# Reshaping a nanobody against the UPF0235 protein SacazDRAFT_01439

Our target, from the actinomycete UPF0235 protein SacazDRAFT_01439: MRFAVRVKAGAKRDVVGGTWNGALGEALVVSVRAPAVDGKANAAVCTVLAHAFGVRARDVTVVKGQRSRDKLVELPDGGGTADRLAELRDAETRGSG

Our starting nanobody: EVQLVESGGGVVQPGGSLRLSCAASGFTFSDYLMHWVRQAPGKGPEWVSSIGRRGLLKLYADSVKGRFTISRDNSKNTLYLQMNSLRPEDTALYYCARTRNFLPPSAVVEAAMRYSSQGTLVTVSS

A model of the two together, with the target as the first chain:
């Protein structure tokens, strides 16, 4: 399954959740503490998404936008993956607390 | 006041089952992701399972996958953990925790340790 992500590198915490409407359409927001340097942010994004979707980090691929905050990511579709994505997109729509 | 009260622990033989409950009050339960964290004697805390606000997202540590089932009832403000095929290494004090956002296991553990809940003790012993 492929979906768009919007990455905030150098964040205070690793967080997955919320929706960003940008160049790749409706994107899942992913914040990582890792800086946007030498692929560190991409590795952190893959790790956090792997956990959120219950897959291995090596099975998460940045297909497009390796050097952009707007990325296309692919991971295995193991059933319920679309439901997990939908719930993650909702996590910040009720306001930040 | 925010409260999370764990219950359902006890002593059980290997292969047995227990169902833990976490009663929540003092906040809007359905706005939060909920988690189970455990701490075995002499060990650091370990993330066990997480559940999304609507219960569609369910995640498990590899050590419990296939044996434990997390669930929630938003109408009763209660979180559950069904533990089947229990093993001696599952012996621990079990805590529930809440977060507003999806966090990786280490951040969930950190959030759980900031709350002063009592936990519920599970002992798996022959």
């Amino acid at each position: 399954m492929r979906f768009a992500v919007r990455v905030k590198a150098g964040a205070k915490r690793d967080v997955v959740g919320g929706t960003w409407n940008g160049a790749l359409g409706e994107a899942l927001v992913v914040s990582v503490r890792a800086p946007a340097v030498d692929g560190k942010a991409n590795a952190a994004v893959c790790t956090v998404l792997a956990h959120a979707f219950g897959v291995r980090a090596r099975d998460v691929t940045v297909v497009k936008g390796q050097r952009s905050r707007d990325k296309l990511v692919e991971l295995p579709d193991g059933g319920g993956t679309a439901d997990r994505l939908a719930e993650l997109r909702d996590a910040e729509t009720r306001g930040s607390g | 006041e925010v409260q999370l009260v764990e219950s359902g622990g006890g002593v059980v033989q290997p292969g047995g089952s227990l169902r833990l409950s976490c009663a929540a009050s003092g906040f809007t339960f359905s706005d939060y992701l909920m988690h189970w964290v455990r701490q075995a004697p002499g060990k650091g805390p370990e993330w066990v399972s997480s559940i999304g606000r609507r219960g569609l997202l369910k995640l498990y540590a590899d050590s419990v996958k296939g044996r434990f089932t997390i669930s929630r009832d938003n109408s009763k403000n209660t979180l559950y953990l069904q533990m089947n095929s229990l093993r001696p290494e599952d012996t621990a004090l079990y805590y529930c925790a809440r977060t507003r956002n999806f966090l990786p296991p280490s951040a969930v553990v950190e959030a759980a340790m900031r709350y002063s809940s009592q936990g519920t003790l599970v002992t798996v012993s022959s």

Let's begin with the site, numbering each chain sequentially rather than by an antibody scheme. The binder's second loop, CDR2, lies against a target helix, where its backbone hydrogen-bonds to Arg84 and Glu87. In CDR3, Phe102 sits among the target's Val16, His51, Ala52 and Leu88, while Glu110 forms a salt bridge with the target's Arg13. Every structure and binding effect here is computed, not measured.

## N101L

Under N101L, predicted binding is about the same. Asn101, in CDR3, rests on the target's Val15, and leucine additionally reaches Glu92 and Thr93. Those polar loop residues may offer little to a hydrophobic side chain. We keep the starting design.

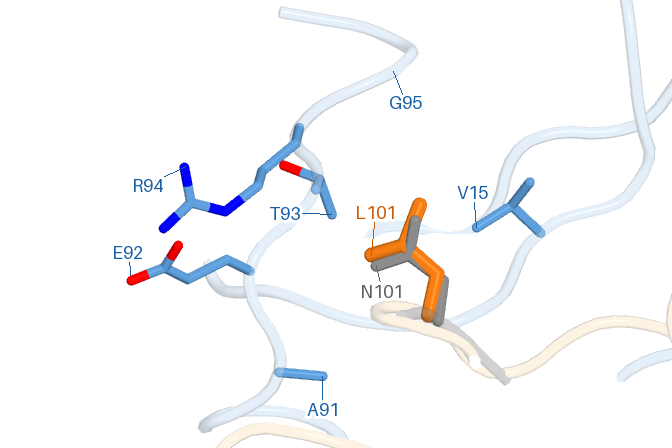
N101L near target Val15, Glu92 and Thr93, with the old side chain gray, the new one orange and target residues blue. Throughout, dashed lines are the polar contacts of just the one model drawn; the discussion ignores those that don't recur across predictions.

## L56N+L57H+P105Q

If the binder is given L56N+L57H+P105Q, it is expected to bind worse. The two leucines lie against the target's Glu87 and Arg84, and the proline against its His51. The variant has no reliable pose. Making these nonpolar side chains polar may be the cost, though we cannot separate their effects.

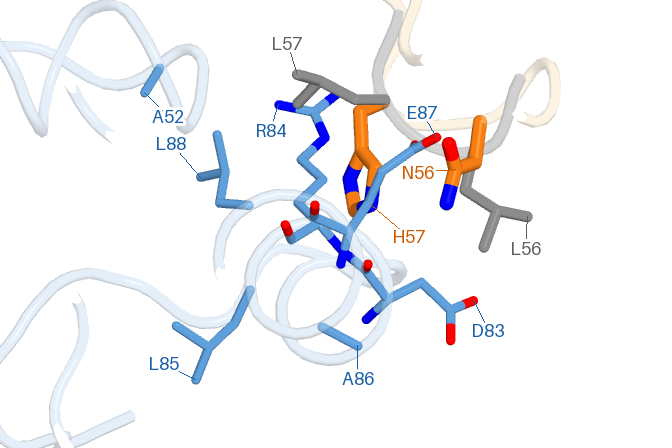
L56N and L57H, overlaid on the earlier pose, beside target Arg84 and Glu87.

## P105A

For P105A, the computed verdict is detrimental. Pro105 leans on the target's His51, and with alanine the complex becomes uncertain. The proline ring may supply both a contact surface and a constraint on the shape of CDR3.

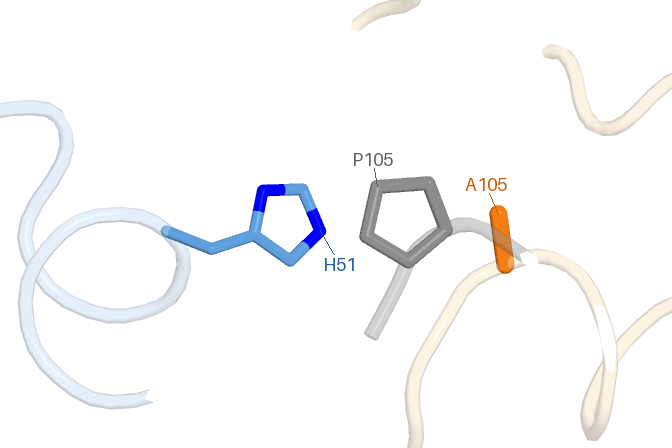
P105A beside target His51.

## L33F

Under L33F, predicted binding is better. Leu33, in CDR1, has no consistent partner on the target. Phenylalanine reaches the target's Leu88, and the binder's Leu57 now meets that residue too. The larger ring plausibly fills a gap over a hydrophobic patch. This becomes the best design so far.

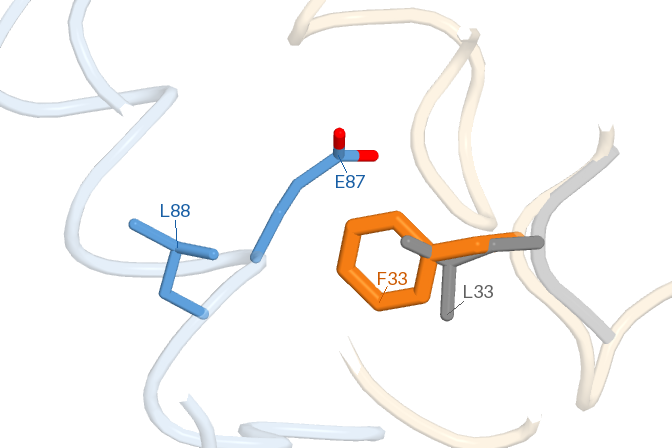
L33F beside target Glu87 and Leu88.

## L56N+N101R+V109L

Given L56N+N101R+V109L, the binder is expected to bind far worse. Beforehand, Leu56 covers the target's Asp83 and Glu87, Asn101 meets its Val15, and Val109 makes no lasting contact. Afterward, we have no trustworthy pose. L56N has now appeared in two setbacks, but never alone, and a charged arginine beside Val15 could also be responsible.

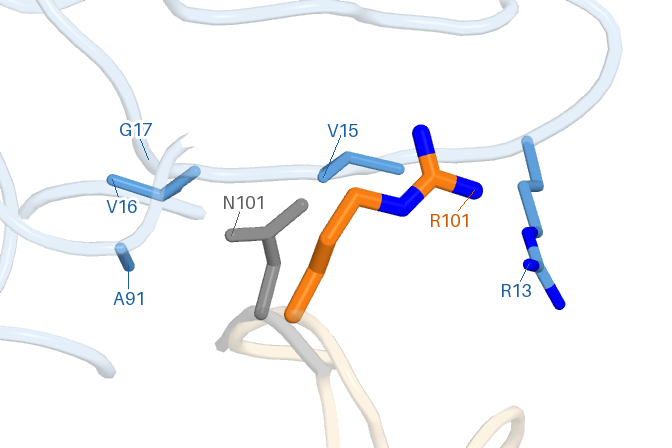
N101R near target Arg13, Val15 and Gly17.

## F33Y+R53A+F102H

The predicted verdict on F33Y+R53A+F102H is strongly detrimental. Both phenylalanines touch the target's Leu88, whereas Arg53 only grazes its Glu87 and Asp90. The variant cannot be placed with confidence. Adding polar groups to both rings may spoil a hydrophobic cluster, although no replacement is isolated here.

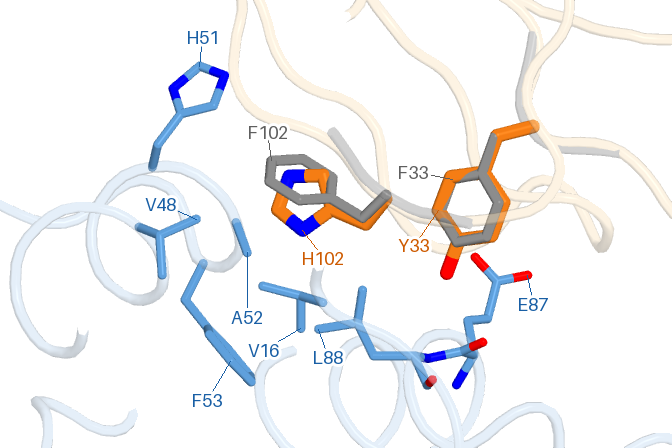
F33Y and F102H, overlaid on the earlier pose, near target Val16, His51 and Leu88.

## N101L with Phe33 in place

Under N101L, modelled binding is again essentially unaffected. Leucine keeps asparagine's contact with the target's Val15 and adds Gly17, Ala91 and Thr93. Notice that touching more of the target need not bring a gain. Asn101 stays.

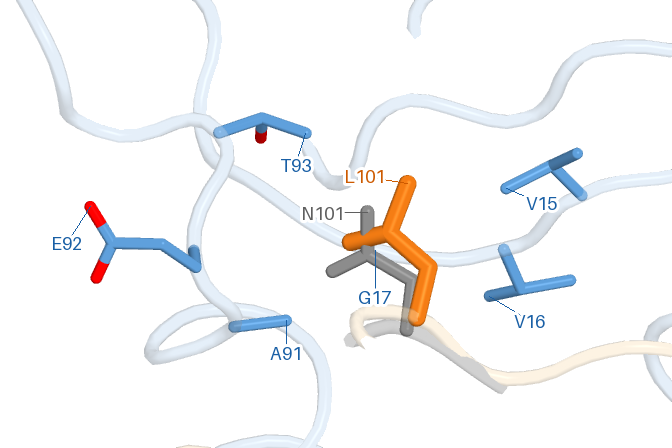
N101L near target Val15, Gly17, Ala91 and Thr93.

## R54G

If we give the binder R54G, it is predicted to bind far worse. Arg54 lies against the target's Glu87 and hydrogen-bonds to it through the backbone. Glycine could in principle keep that bond, yet no dependable pose emerges. Losing the side chain probably removes packing and loosens CDR2.

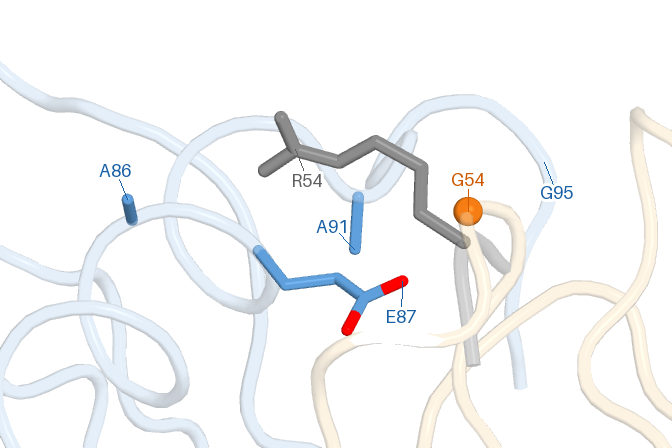
R54G near target Glu87 and Ala91.

## K58E+L59Y+F102S

K58E+L59Y+F102S comes out as strongly detrimental in the prediction. The backbone of Lys58 bonds to the target's Arg84, while Leu59 and Phe102 share its His51 and Ala52. The variant's contacts are unresolved. Trading a large ring for a small polar serine is a plausible cause, but the charge reversal and the bulkier tyrosine may contribute.

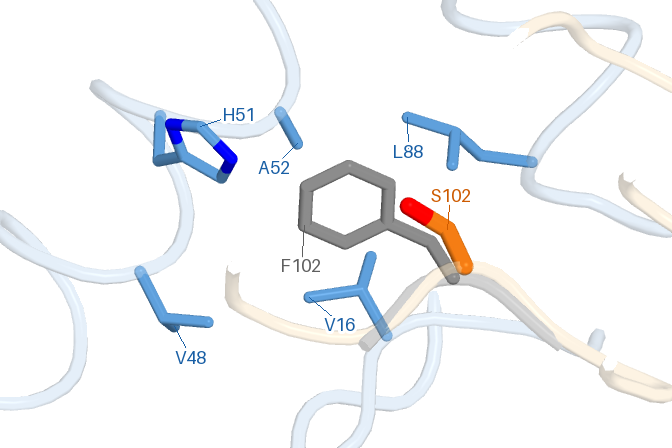
F102S, overlaid on the earlier pose, among target Val16, His51, Ala52 and Leu88.

## A111V

Under A111V, predicted binding is far better. Ala111 has no regular target contact, and valine only brushes the target's Arg13, so direct contact hardly explains the gain. Elsewhere in CDR3, Asn101, Pro104 and Ala107 pick up the target's Gly17, Val48 and Arg13, respectively, while the binder's Trp47 leaves target His51. Perhaps the branched side chain settles the loop into a better-fitting shape. The best design so far now carries L33F+A111V.

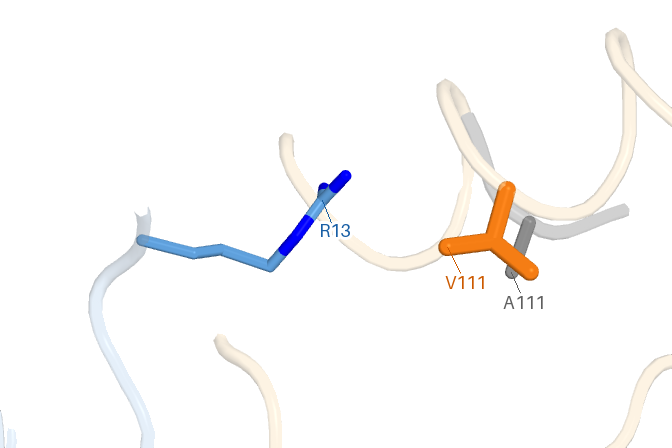
A111V beside target Arg13.

## N101L with Phe33 and Val111 in place

Given N101L, this binder is expected to bind about as before. Leucine adds the target's Ala91 and Thr93 to Val15 and Gly17. The binder's Phe33 gains target Ala91 and its Leu57 gains target Arg84, but its Arg53 loses a hydrogen bond to the backbone of target Glu87. These shifts may cancel out, and we keep asparagine.

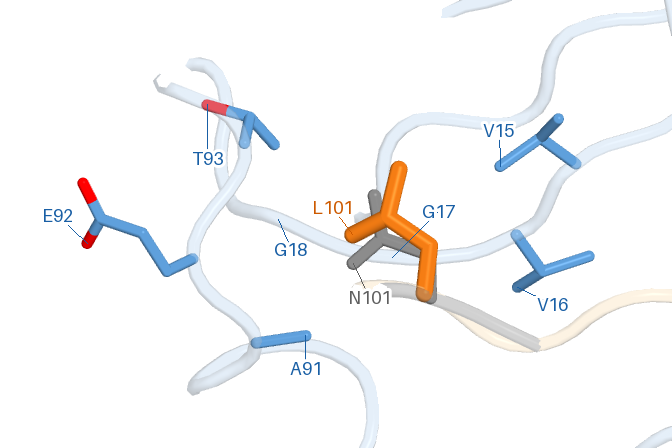
N101L beside target Val15, Gly17, Ala91 and Thr93.

## F102G

For F102G, the computed verdict is severely detrimental. Phe102 pairs its backbone with that of the target's Val16 and nestles its ring against Val16, His51, Ala52 and Leu88. Glycine leaves no convincing pose, which suggests that the ring is an anchor.

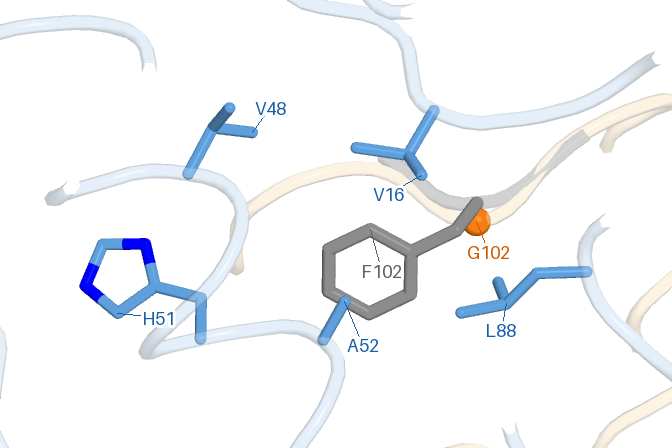
F102G, overlaid on the earlier pose, among target Val16, His51, Ala52 and Leu88.

## G55K+L56R+A107W

Under G55K+L56R+A107W, predicted binding is far worse. Gly55 and Leu56 offer their backbones to the target's Glu87, and Ala107 rests on its Arg13. Positive charges might seem attractive near the target's Asp83 and Glu87, but the variant finds no clear placement. The turn may need glycine's flexibility or leucine's packing, or tryptophan may be too large.

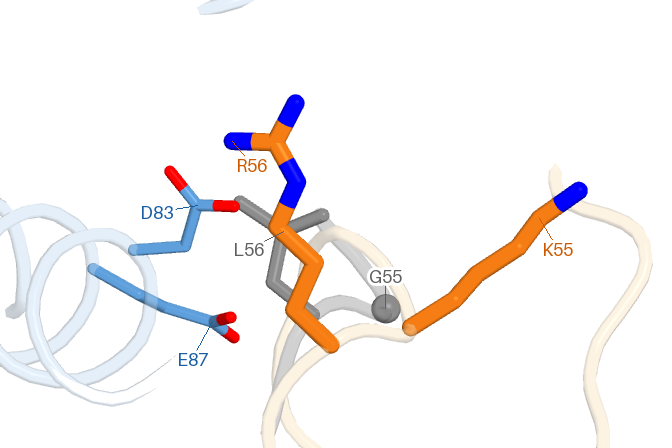
G55K and L56R near target Asp83 and Glu87.

## F102M

If the binder receives F102M, it is expected to bind far worse. The phenylalanine spans the target's Val16, His51, Ala52 and Leu88, whereas methionine yields no reliable complex. Hydrophobicity alone seems insufficient: taken with glycine, this points to a pocket that prefers a broad, rigid ring.

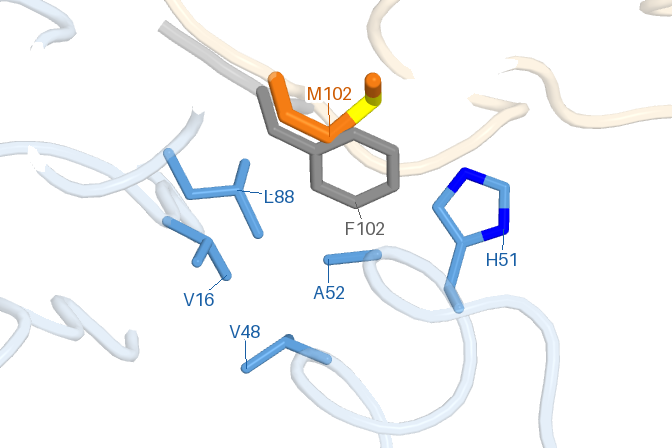
F102M among target Val16, His51, Ala52 and Leu88.

## L103T

The prediction rates L103T as strongly detrimental. Leu103 lies across the target's Arg13 and Val15, and with threonine the pose is in doubt. A shorter, more polar side chain may fail to cover the valine and the arginine's hydrocarbon stem.

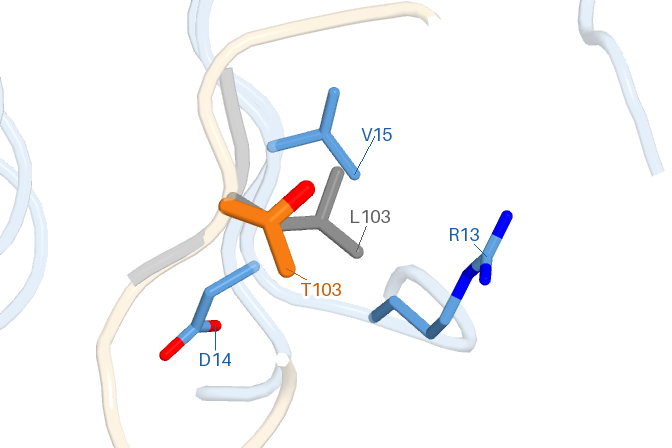
L103T near target Arg13, Asp14 and Val15.

## R53S+N101L+S106P

Under R53S+N101L+S106P, predicted binding is better. Ser53 gives up arginine's hydrogen bonds to the target's Glu87 and merely skims it. Leu101 adds the target's Ala91 to Val15 and Gly17. Position 106 has no stable contact before or after, and the binder's Ala107 loses target Arg13.

The contacts do not explain the gain. Proline may stiffen CDR3, and N101L alone changes little, but we can credit only the combination. We keep all three.

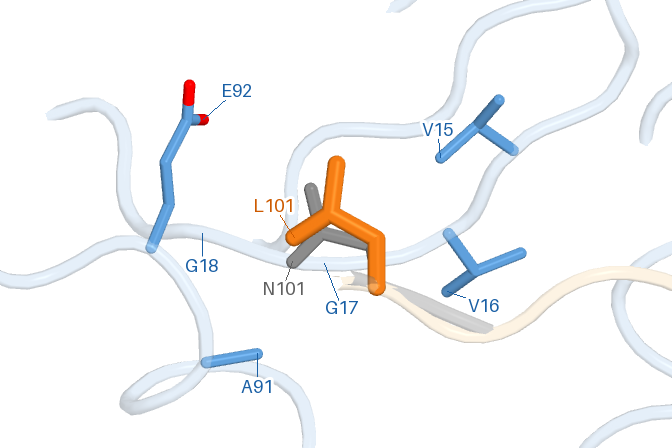
N101L near target Val15, Gly17 and Ala91.

## L33F+R53S+N101L+S106P+A111V

That brings us to the best design overall: EVQLVESGGGVVQPGGSLRLSCAASGFTFSDYFMHWVRQAPGKGPEWVSSIGSRGLLKLYADSVKGRFTISRDNSKNTLYLQMNSLRPEDTALYYCARTRLFLPPPAVVEVAMRYSSQGTLVTVSS

It is predicted to bind far better than the starting nanobody, and its interface is modelled with confidence.

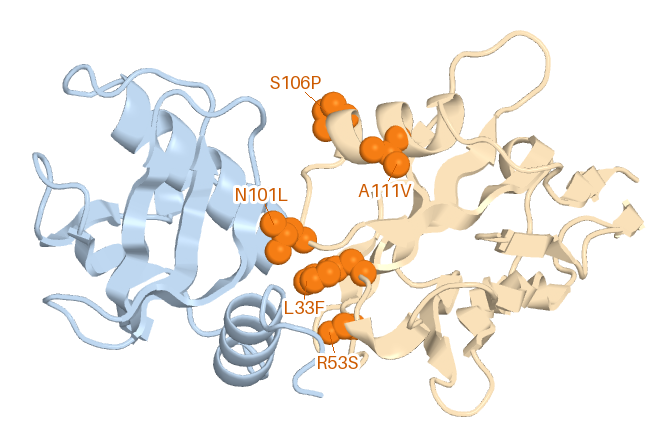
The final complex, with the target pale blue, the binder pale orange and side chains that differ from the start as orange spheres.

## What this target wants

The predictions favor an aromatic core. The binder's Phe102 fills the pocket formed by target Val16, His51, Ala52 and Leu88, and its Phe33 covers target Leu88 and Ala91. Around that core they favor leucine at binder position 103 and proline at 105. They also favor keeping CDR2 intact from Arg54 to Lys58, where its backbone engages the target's Glu87 and Arg84. The salt bridge from binder Glu110 to target Arg13 persists, though no variant tests it.

At the edge of the interface, valine is preferred to alanine at binder position 111, possibly for loop shape. Position 101 accepts asparagine or leucine, while Ser53 and Pro106 are supported only together with Leu101.

For predicted binding, avoid replacing Phe102, even with methionine, and avoid shrinking Arg54, Leu103 or Pro105. Be wary, too, of polar or charged side chains at binder positions 55 to 57, although that evidence comes only from combined replacements.